# A nanobody against Speedy protein E5-like isoform X2

A tryptophan, with its broad indole ring, sits in a loop of Speedy protein E5-like isoform X2, the target of this nanobody design. The labels given to the designs here come from predictions about their interfaces, with every structure and outcome computed and no affinity measured.

Target sequence: MRGRKRRRSMDVKAAAQESSIPASSSTTSEAISELRSWKKRGQKRNIWTVNHVEGTKLRMNKRRRPSYRPEDQEAFYRLLEDPAIQSFLEADIFLKVSDKYLLSMVVEYFGRVGLPGHLYNRIHFFLALYIASDMEEDNPTSKRSIFQFLLGREHWPDLYKEFLKLKVEFFHAMGHRAWVTPELCEEIQAQNPHHWVWSRVRQCAP

Starting nanobody: EVQLVESGGGVVQPGGSLRLSCVASRIPIARVKNAWYRQTPGNQRDWLATISVNGRINYADSVKGRFTVSRDNAKNTVYLQMNSLRPEDTALYYCRDTLRDYWGQGTLVTVSS

The two are predicted to dock like this:
Amino acid sequence: MRGRKRRRSMDVKAAAQESSIPASSSTTSEAISELRSWKKRGQKRNIWTVNHVEGTKLRMNKRRRPSYRPEDQEAFYRLLEDPAIQSFLEADIFLKVSDKYLLSMVVEYFGRVGLPGHLYNRIHFFLALYIASDMEEDNPTSKRSIFQFLLGREHWPDLYKEFLKLKVEFFHAMGHRAWVTPELCEEIQAQNPHHWVWSRVRQCAP
Amino acid sequence: EVQLVESGGGVVQPGGSLRLSCVASRIPIARVKNAWYRQTPGNQRDWLATISVNGRINYADSVKGRFTVSRDNAKNTVYLQMNSLRPEDTALYYCRDTLRDYWGQGTLVTVSS
């Protein structure tokens, strides 16, 4: 079922260009500014952690199956309207890093982290998507396009290590639980079955 | 803090075989998405194979059919069995926890007559 992720070209050097996700200059500038602001302040922990009271609520929620809450879905749909995220989704024309299953995993990952829904922003979205892509793609080239798009051609060599550090922090906040069943993904899709995002079906390679 | 230690590298003639080991500490290997990479001087690290947390294994086309990954949860170890080795397989071989972004130190494989 998830085996379609194994397209398995070994052309490592050309794969990011072959995935065809060009950087958007205006949304890239906004994302760089946000990432640099977080990097300078050292507040990456504030992205995933909340007050002790909020942290207690997050621990309670992760005991449920599924972990996502209505506010996680609301945050996800709100973020789909973010200009950077829209541009990324449009740029992923072959749906290699943003098909409906990967995007369903983002919703569940928000629930596993358990922040108040209004605190999720575009950086959280791309960190979650990177983890989802890592779970479904063994060749590292496709998921590199996620941070290359977010950070842009000029800045990704300087900032990608910081992105990856934040990704590890996000993974820690998820309780190290990145696997999501296809059935849970389909349940998430079924909550809003007519939304355009759930028509993003990845085509199998011949 | 997870640690990965590779071993089993050495010198072997073309057509020979080697088995590399990657021993994990401080976390069960079954919870690690483990990947093997190799690197030649002056080049990027090339992905070879991955064993996912759920046990699914995938290989790069360049090594499919010659290399086999296996996992022994009791020994907390992932193996890379390399058969029909060629001079172009000469490289430093790395074990990686992809989700936590940890790399082992590498083990050198030299294929020469």
């Amino acid at each position: 079922m998830r085996g379609r992720k194994r397209r398995r070209s070994m052309d490592v050097k050309a794969a990011a260009q072959e995935s065809s996700i060009p950087a958007s200059s205006s949304t890239t500038s906004e994302a760089i500014s946000e990432l640099r602001s977080w990097k300078k302040r050292g507040q990456k922990r504030n992205i995933w952690t909340v007050n002790h009271v909020e942290g207690t609520k997050l621990r309670m929620n992760k005991r449920r199956r599924p972990s996502y809450r209505p506010e996680d879905q609301e945050a996800f749909y709100r973020l789909l309207e973010d200009p950077a995220i829209q541009s990324f989704l449009e740029a992923d024309i072959f749906l290699k890093v943003s098909d409906k299953y990967l995007l369903s995993m983002v919703v569940e990952y928000f629930g596993r982290v358990g922040l108040p829904g209004h605190l999720y922003n575009r950086i959280h979205f791309f960190l979650a998507l990177y983890i989802a892509s890592d779970m479904e793609e063994d060749n590292p080239t496709s998921k590199r396009s996620i941070f290359q798009f977010l950070l842009g051609r000029e800045h990704w060599p300087d900032l990608y290590k910081e992105f990856l550090k934040l990704k590890v922090e996000f993974f820690h906040a998820m309780g190290h639980r990145a696997w999501v069943t296809p059935e849970l993904c389909e349940e998430i899709q079924a909550q809003n079955p007519h939304h355009w995002v759930w028509s993003r079906v990845r085509q199998c390679a011949p | 803090e997870v640690q990965l230690v590779e071993s089993g590298g050495g010198v072997v003639q073309p057509g020979g075989s080697l088995r590399l080991s990657c021993v994990a500490s401080r976390i069960p290997i079954a919870r690690v998405k483990n990947a093997w990479y190799r690197q030649t001087p002056g080049n990027q690290r090339d992905w070879l194979a991955t064993i996912s947390v759920n046990g699914r294994i995938n290989y790069a086309d360049s090594v499919k059919g010659r290399f086999t990954v296996s996992r022994d949860n009791a020994k907390n170890t992932v193996y890379l069995q390399m058969n029909s080795l060629r001079p172009e397989d000469t490289a430093l071989y790395y074990c990686r926890d992809t989700l936590r972004d940890y790399w082992g130190q590498g083990t050198l494989v030299t294929v020469s007559s």

The tryptophan is the target's Trp179. Numbering runs sequentially along each chain, without an antibody numbering scheme. Every mutation was in the nanobody, whose binding loops are CDR1, CDR2 and CDR3, and each variant was built on the best design so far and compared with it.

## The CDR2 and CDR3 loops

Leu99 to Glu, in CDR3, was predicted to be harmful and was dropped. It put a charge in place of a hydrophobic side chain. Neither the starting design nor this variant could be placed reliably on the target, so no contact explained the difference.

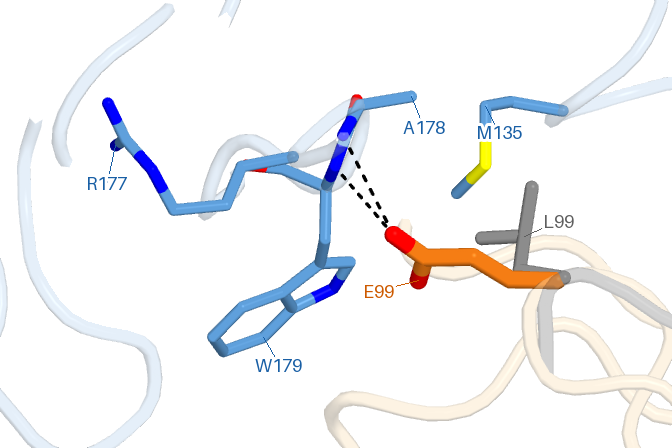
Leu99 to Glu near the target's Met135 and Trp179, with the old binder laid onto the new pose, the old side chain gray, the new one orange and target residues blue. The close-ups each come from a single predicted structure, whose polar contacts are dashed; the text goes by what most predictions agree on, which may be fewer bonds.

Arg56 to Phe, in CDR2, scored below the starting design. An aromatic ring replaced a flexible positive side chain, and the binder's position remained uncertain.

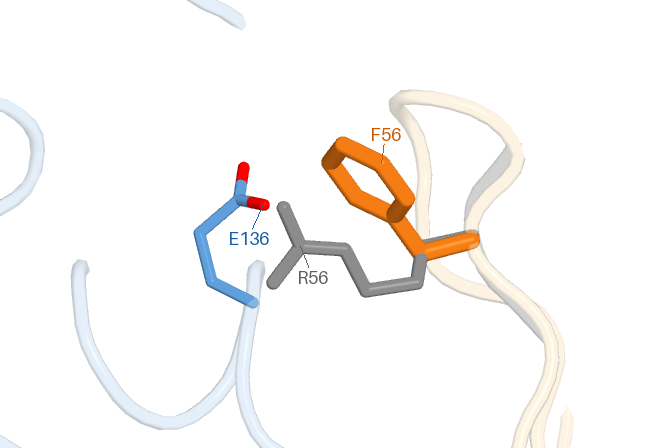
Arg56 to Phe near the target's Glu136, with the old binder laid onto the new pose.

Arg56 to Asn and Asn58 to Gln in CDR2, combined with Leu99 to Tyr, were predicted to be harmful. With simultaneous changes and no dependable model of the complex, none could be singled out.

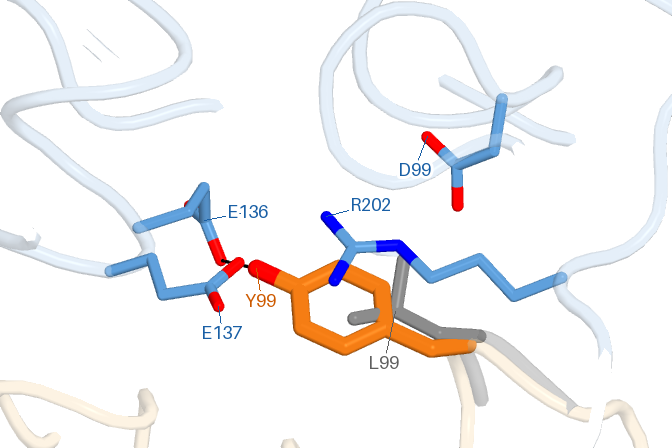
Leu99 to Tyr near the target's Glu136 and Glu137, with the old binder laid onto the new pose.

The variant carrying Asn54 to Arg, in CDR2, scored below the start. Its longer, charged side chain brought no settled binding mode.

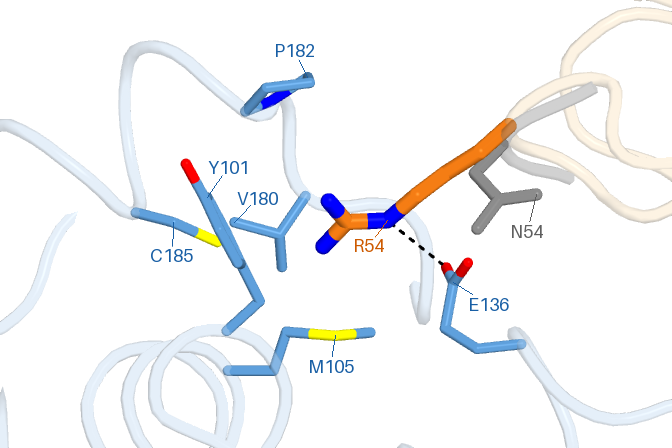
Asn54 to Arg near the target's Glu136, Val180 and Pro182, with the old binder laid onto the new pose.

Leu99 to Ala was predicted to be harmful. It cut the side chain back to a methyl group, and the placement stayed unresolved.

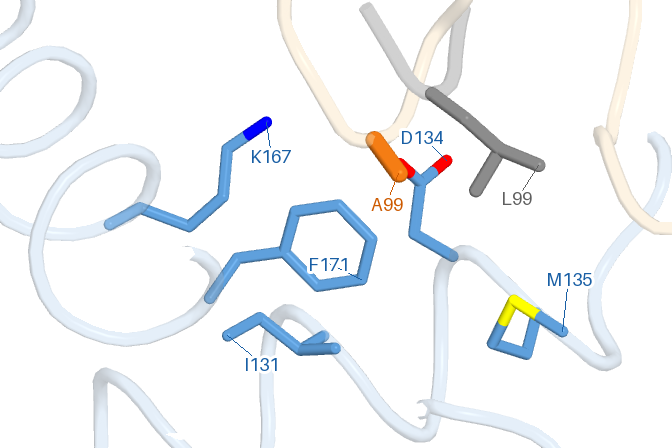
Leu99 to Ala near the target's Asp134, Met135 and Phe171.

Leu99 to Asn also scored below the start, again without trustworthy contacts. Charged, small and polar replacements had all fared worse than leucine, suggesting that hydrophobic bulk mattered here.

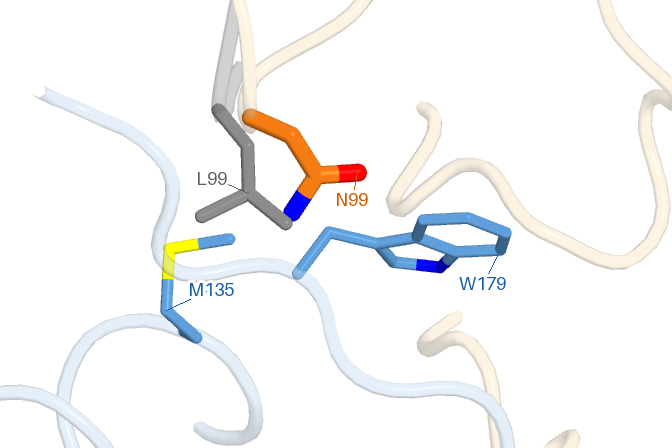
Leu99 to Asn near the target's Met135 and Trp179, with the old binder laid onto the new pose.

Next door in CDR3, Thr98 to Leu was predicted to be harmful. It removed a hydroxyl and moved the side chain's branch point outward, but the models were too uncertain to show which mattered. The starting design remained the best so far.

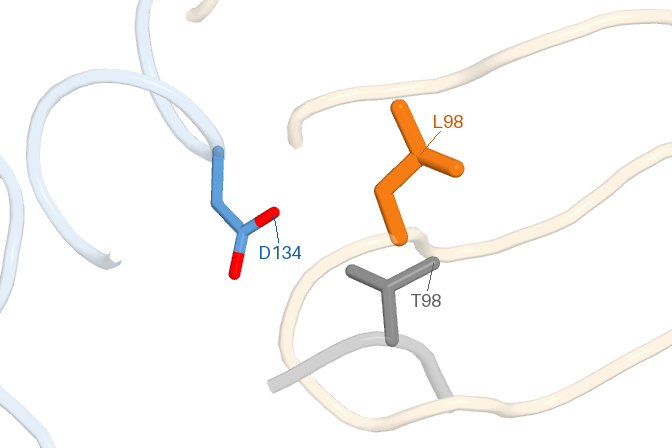
Thr98 to Leu beside the target's Asp134.

Ser52 to Asn, in CDR2, scored above the start and was carried forward. The nanobody now took up a well-defined position, with Asn52 hydrogen bonded to the backbone of the target's Met135. Asparagine reaches farther than serine, which may have let it meet that backbone and steady the loop.

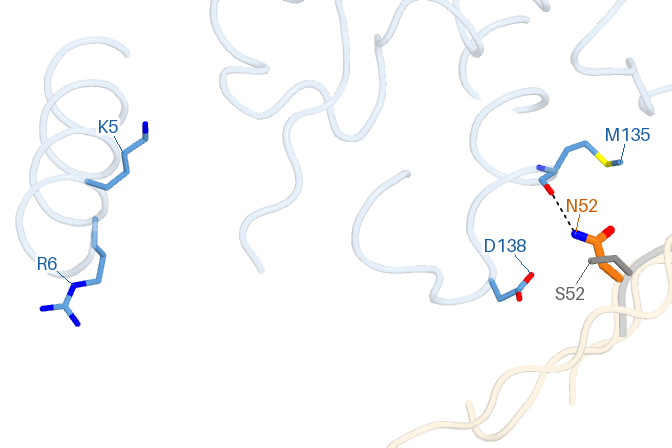
Ser52 to Asn with the target's Met135 and Asp138.

## Around the target's Asp138 and Phe171

Asn58 to Pro scored far below the best design so far. The binder's Asn58 had rested against the target's Asp138 and hydrogen bonded to it, whereas the proline variant could not be docked reliably. Proline has no hydrogen-bond donor and restricts the backbone, and either could have contributed.

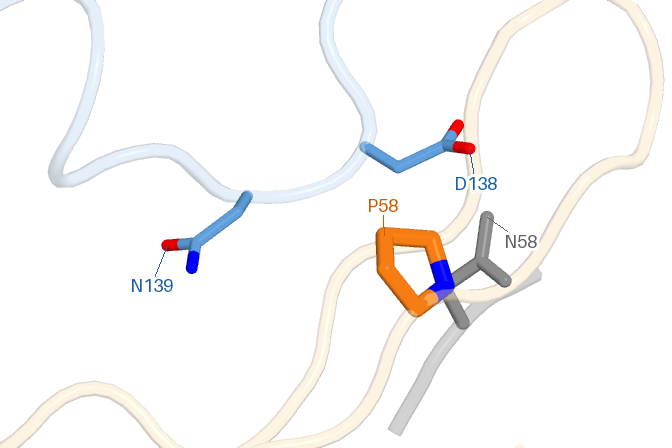
Asn58 to Pro near the target's Asp138 and Asn139.

Arg100 to Leu, in CDR3, was predicted to be helpful and was kept. Both side chains lay against the target's Phe171, but leucine plausibly suited the ring by covering it without bringing a charge.

The interface also shifted. In CDR1, Ile27 and Arg31 came to touch the target's His176, and Arg31 hydrogen bonded to the backbone of its Gly175. The binder's framework Trp47 left the target's Asn139 and Pro140, and the binder's Arg56 lost a hydrogen bond to the Glu136 backbone. The gain may therefore have reflected more than local packing.

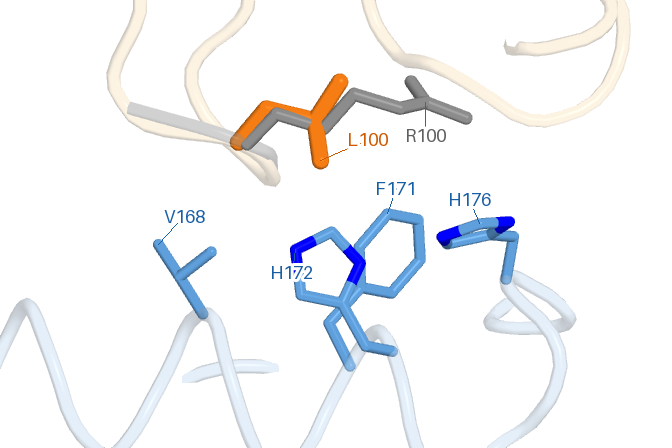
Arg100 to Leu among the target's Val168, Phe171, His172 and His176.

Together, Thr50 to Gln in CDR2, Thr98 to Pro and Leu99 to Val were predicted to be very harmful, and no credible binding arrangement survived. Beforehand, Thr50 had only grazed the target's Asp138, while Thr98 hydrogen bonded to its Asp134. Leu99 had nestled against the target's Asp134, Met135 and Phe171, and the backbones of both CDR3 residues hydrogen bonded to its Lys167. Stiffening this stretch and shortening the leucine could each have hurt, but the variant did not separate the causes.

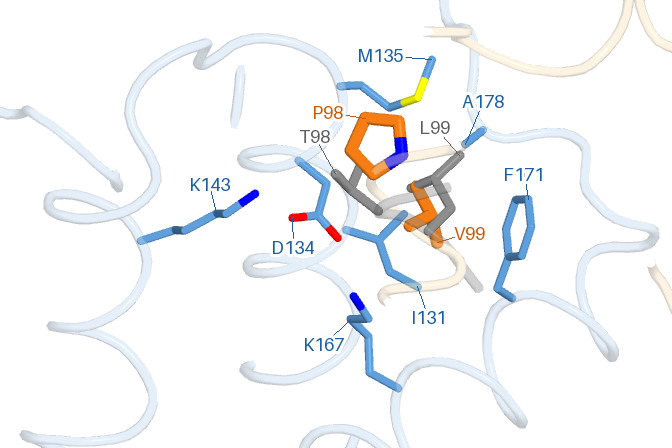
Leu99 to Val and Thr98 to Pro near the target's Asp134, Met135, Lys167 and Phe171.

Thr98 to Asn scored far below the best design so far. The backbone hydrogen bond to the target's Lys167 persisted, but the hydrogen bond to its Asp134 disappeared. Polarity alone seemed insufficient. Like the earlier leucine, asparagine lacks threonine's branch next to the backbone, so shape may have mattered.

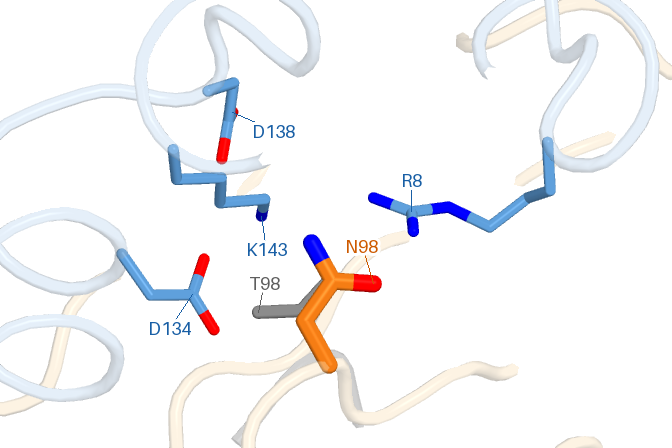
Thr98 to Asn near the target's Asp134 and Lys143, with the old binder laid onto the new pose.

Asn58 to Ser was predicted to be harmless, scoring about level, and the best design so far retained asparagine. Serine gave up the packing against the target's Asp138 but preserved the hydrogen bond. Set beside the proline result, this suggested that a donor mattered more than side-chain bulk.

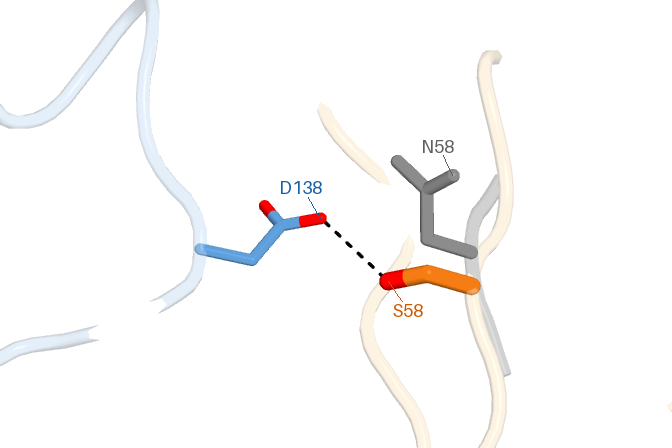
Asn58 to Ser beside the target's Asp138.

## CDR2 at the target's Trp179

Asn54 to Pro scored above the best design so far and replaced it. Both residues leaned on the target's Trp179, and the gain came even though the binder's Asn52 lost its hydrogen bond to the Met135 backbone. Proline's ring often stacks well on an indole, and its rigidity may also have held the CDR2 turn in a useful shape.

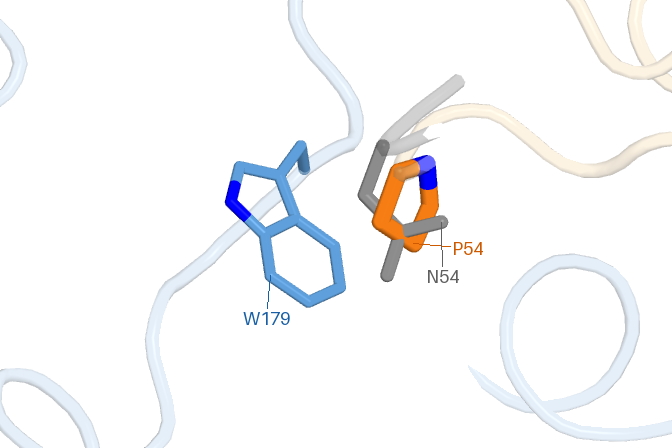
Asn54 to Pro against the target's Trp179.

Pro54 to Val was predicted to be harmful, so proline stayed. Valine still touched the target's Trp179, leaving no lost contact to explain the result. Since both are nonpolar, proline's advantage probably lay in its ring shape or backbone restraint.

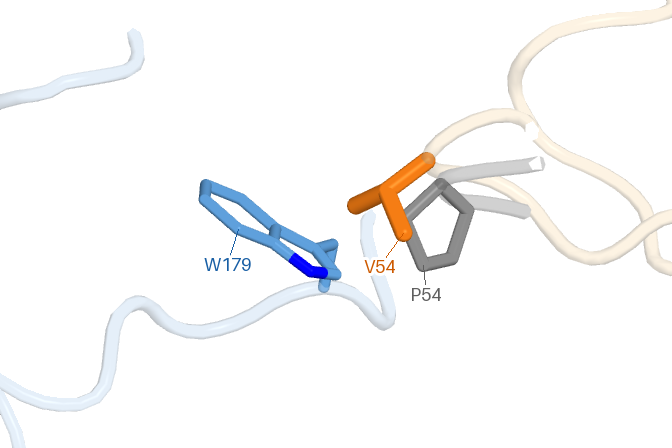
Pro54 to Val against the target's Trp179.

## The target's acidic stretch and the Lys167 helix

Lys33 to Glu, in CDR1, scored far below the best design so far. Lys33 had formed salt bridges with the target's Asp134 and Asp138, plus hydrogen bonds to the backbone of its Asp134 and Glu137. With glutamate, the complex no longer had a dependable geometry. Carboxylates and backbone oxygens welcome a positive donor, so reversing the charge probably turned attraction into repulsion.

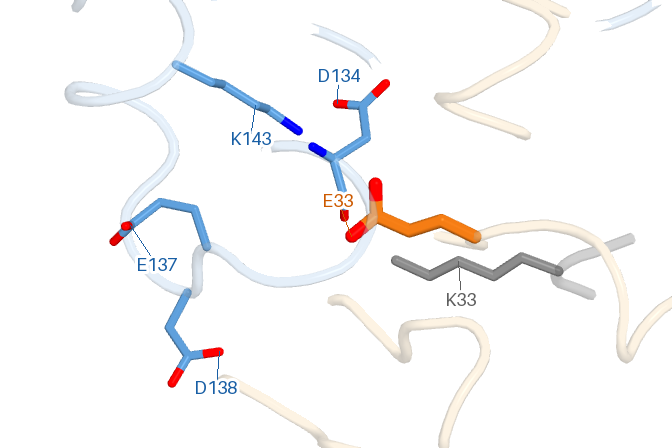
Lys33 to Glu near the target's Asp134, Glu137 and Asp138.

Arg56 to Lys, Thr98 to Ile and, also in CDR3, Asp101 to Glu were jointly predicted to be helpful, and all were carried forward. Arg56 had merely brushed the target's Glu136, and lysine made no lasting contact. Ile98 traded threonine's hydrogen bond for packing against the target's Asp134 and kept the backbone bond to its Lys167. Isoleucine shares threonine's branching, which fitted the idea that shape mattered there.

Asp101 had touched only the target's Leu164. The longer Glu101 also lay along Lys167 and Val168 and formed a salt bridge with Lys167, though it approached the like charge of Asp134. Elsewhere, the binder's Lys33 and Asn52 gained hydrogen bonds to the target's Met135 backbone, while Lys33 lost its salt bridge with Asp134. No single mutation could be credited.

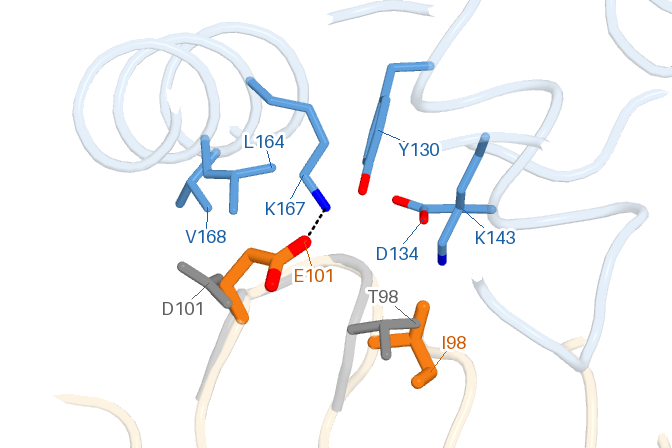
Asp101 to Glu and Thr98 to Ile near the target's Asp134, Leu164, Lys167 and Val168.

Ile27 to Tyr, Thr50 to Asn and Glu101 to Phe together scored far below the best design so far and were discarded. Ile27 had rested on the target's His176, Thr50 on its Asp138, and Glu101 had paired with its Lys167. The variant could not be positioned with any certainty. Phenylalanine cannot form that salt bridge, and the new rings may have crowded the interface, but the individual effects remained unknown.

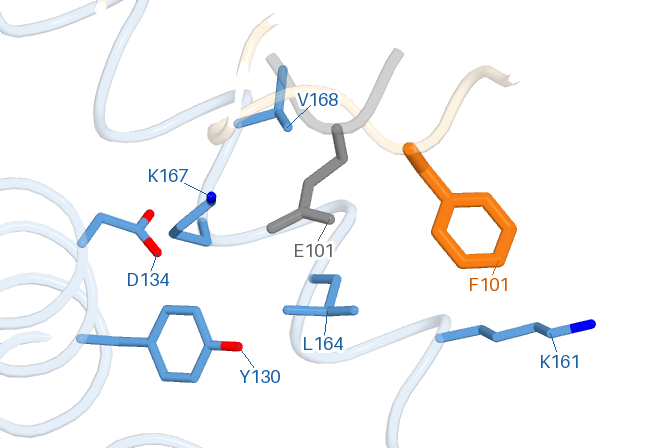
Glu101 to Phe near the target's Leu164, Lys167 and Val168, with the variant laid onto the earlier design's pose.

## The whole interface

The best design overall carried Ser52 to Asn, Asn54 to Pro, Arg56 to Lys, Thr98 to Ile, Arg100 to Leu and Asp101 to Glu. It scored far above the start, and its interface was predicted with confidence.

Final nanobody: EVQLVESGGGVVQPGGSLRLSCVASRIPIARVKNAWYRQTPGNQRDWLATINVPGKINYADSVKGRFTVSRDNAKNTVYLQMNSLRPEDTALYYCRDILLEYWGQGTLVTVSS

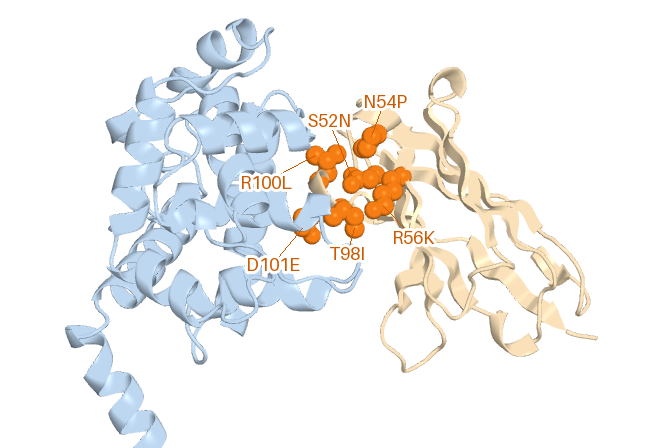
The whole final complex, with the target pale blue, the binder pale orange and side chains that differ from the start as orange spheres.

The predictions favored nonpolar cover for the target's Met135, Phe171 and Trp179. The binder's Leu99 lay against Met135 and Phe171, with Leu100 and Val32 also on Phe171, while Val53 and the rigid Pro54 met Trp179. Along the target's acidic stretch, they favored hydrogen-bond donors: a positive Lys33 for Asp138 and the nearby backbone, Asn52 for the Met135 backbone, and Asn or Ser at binder position 58 for Asp138.

At the target's Lys167, the favored arrangement used backbone hydrogen bonds from binder positions 98 and 99, with Thr or Ile at 98. The Glu101 salt bridge belonged to the best design, although its contribution was never isolated. The predictions argued most strongly against a negative charge at binder position 33, proline at 58 and asparagine at 98, and they also disfavored small, polar or charged replacements for Leu99.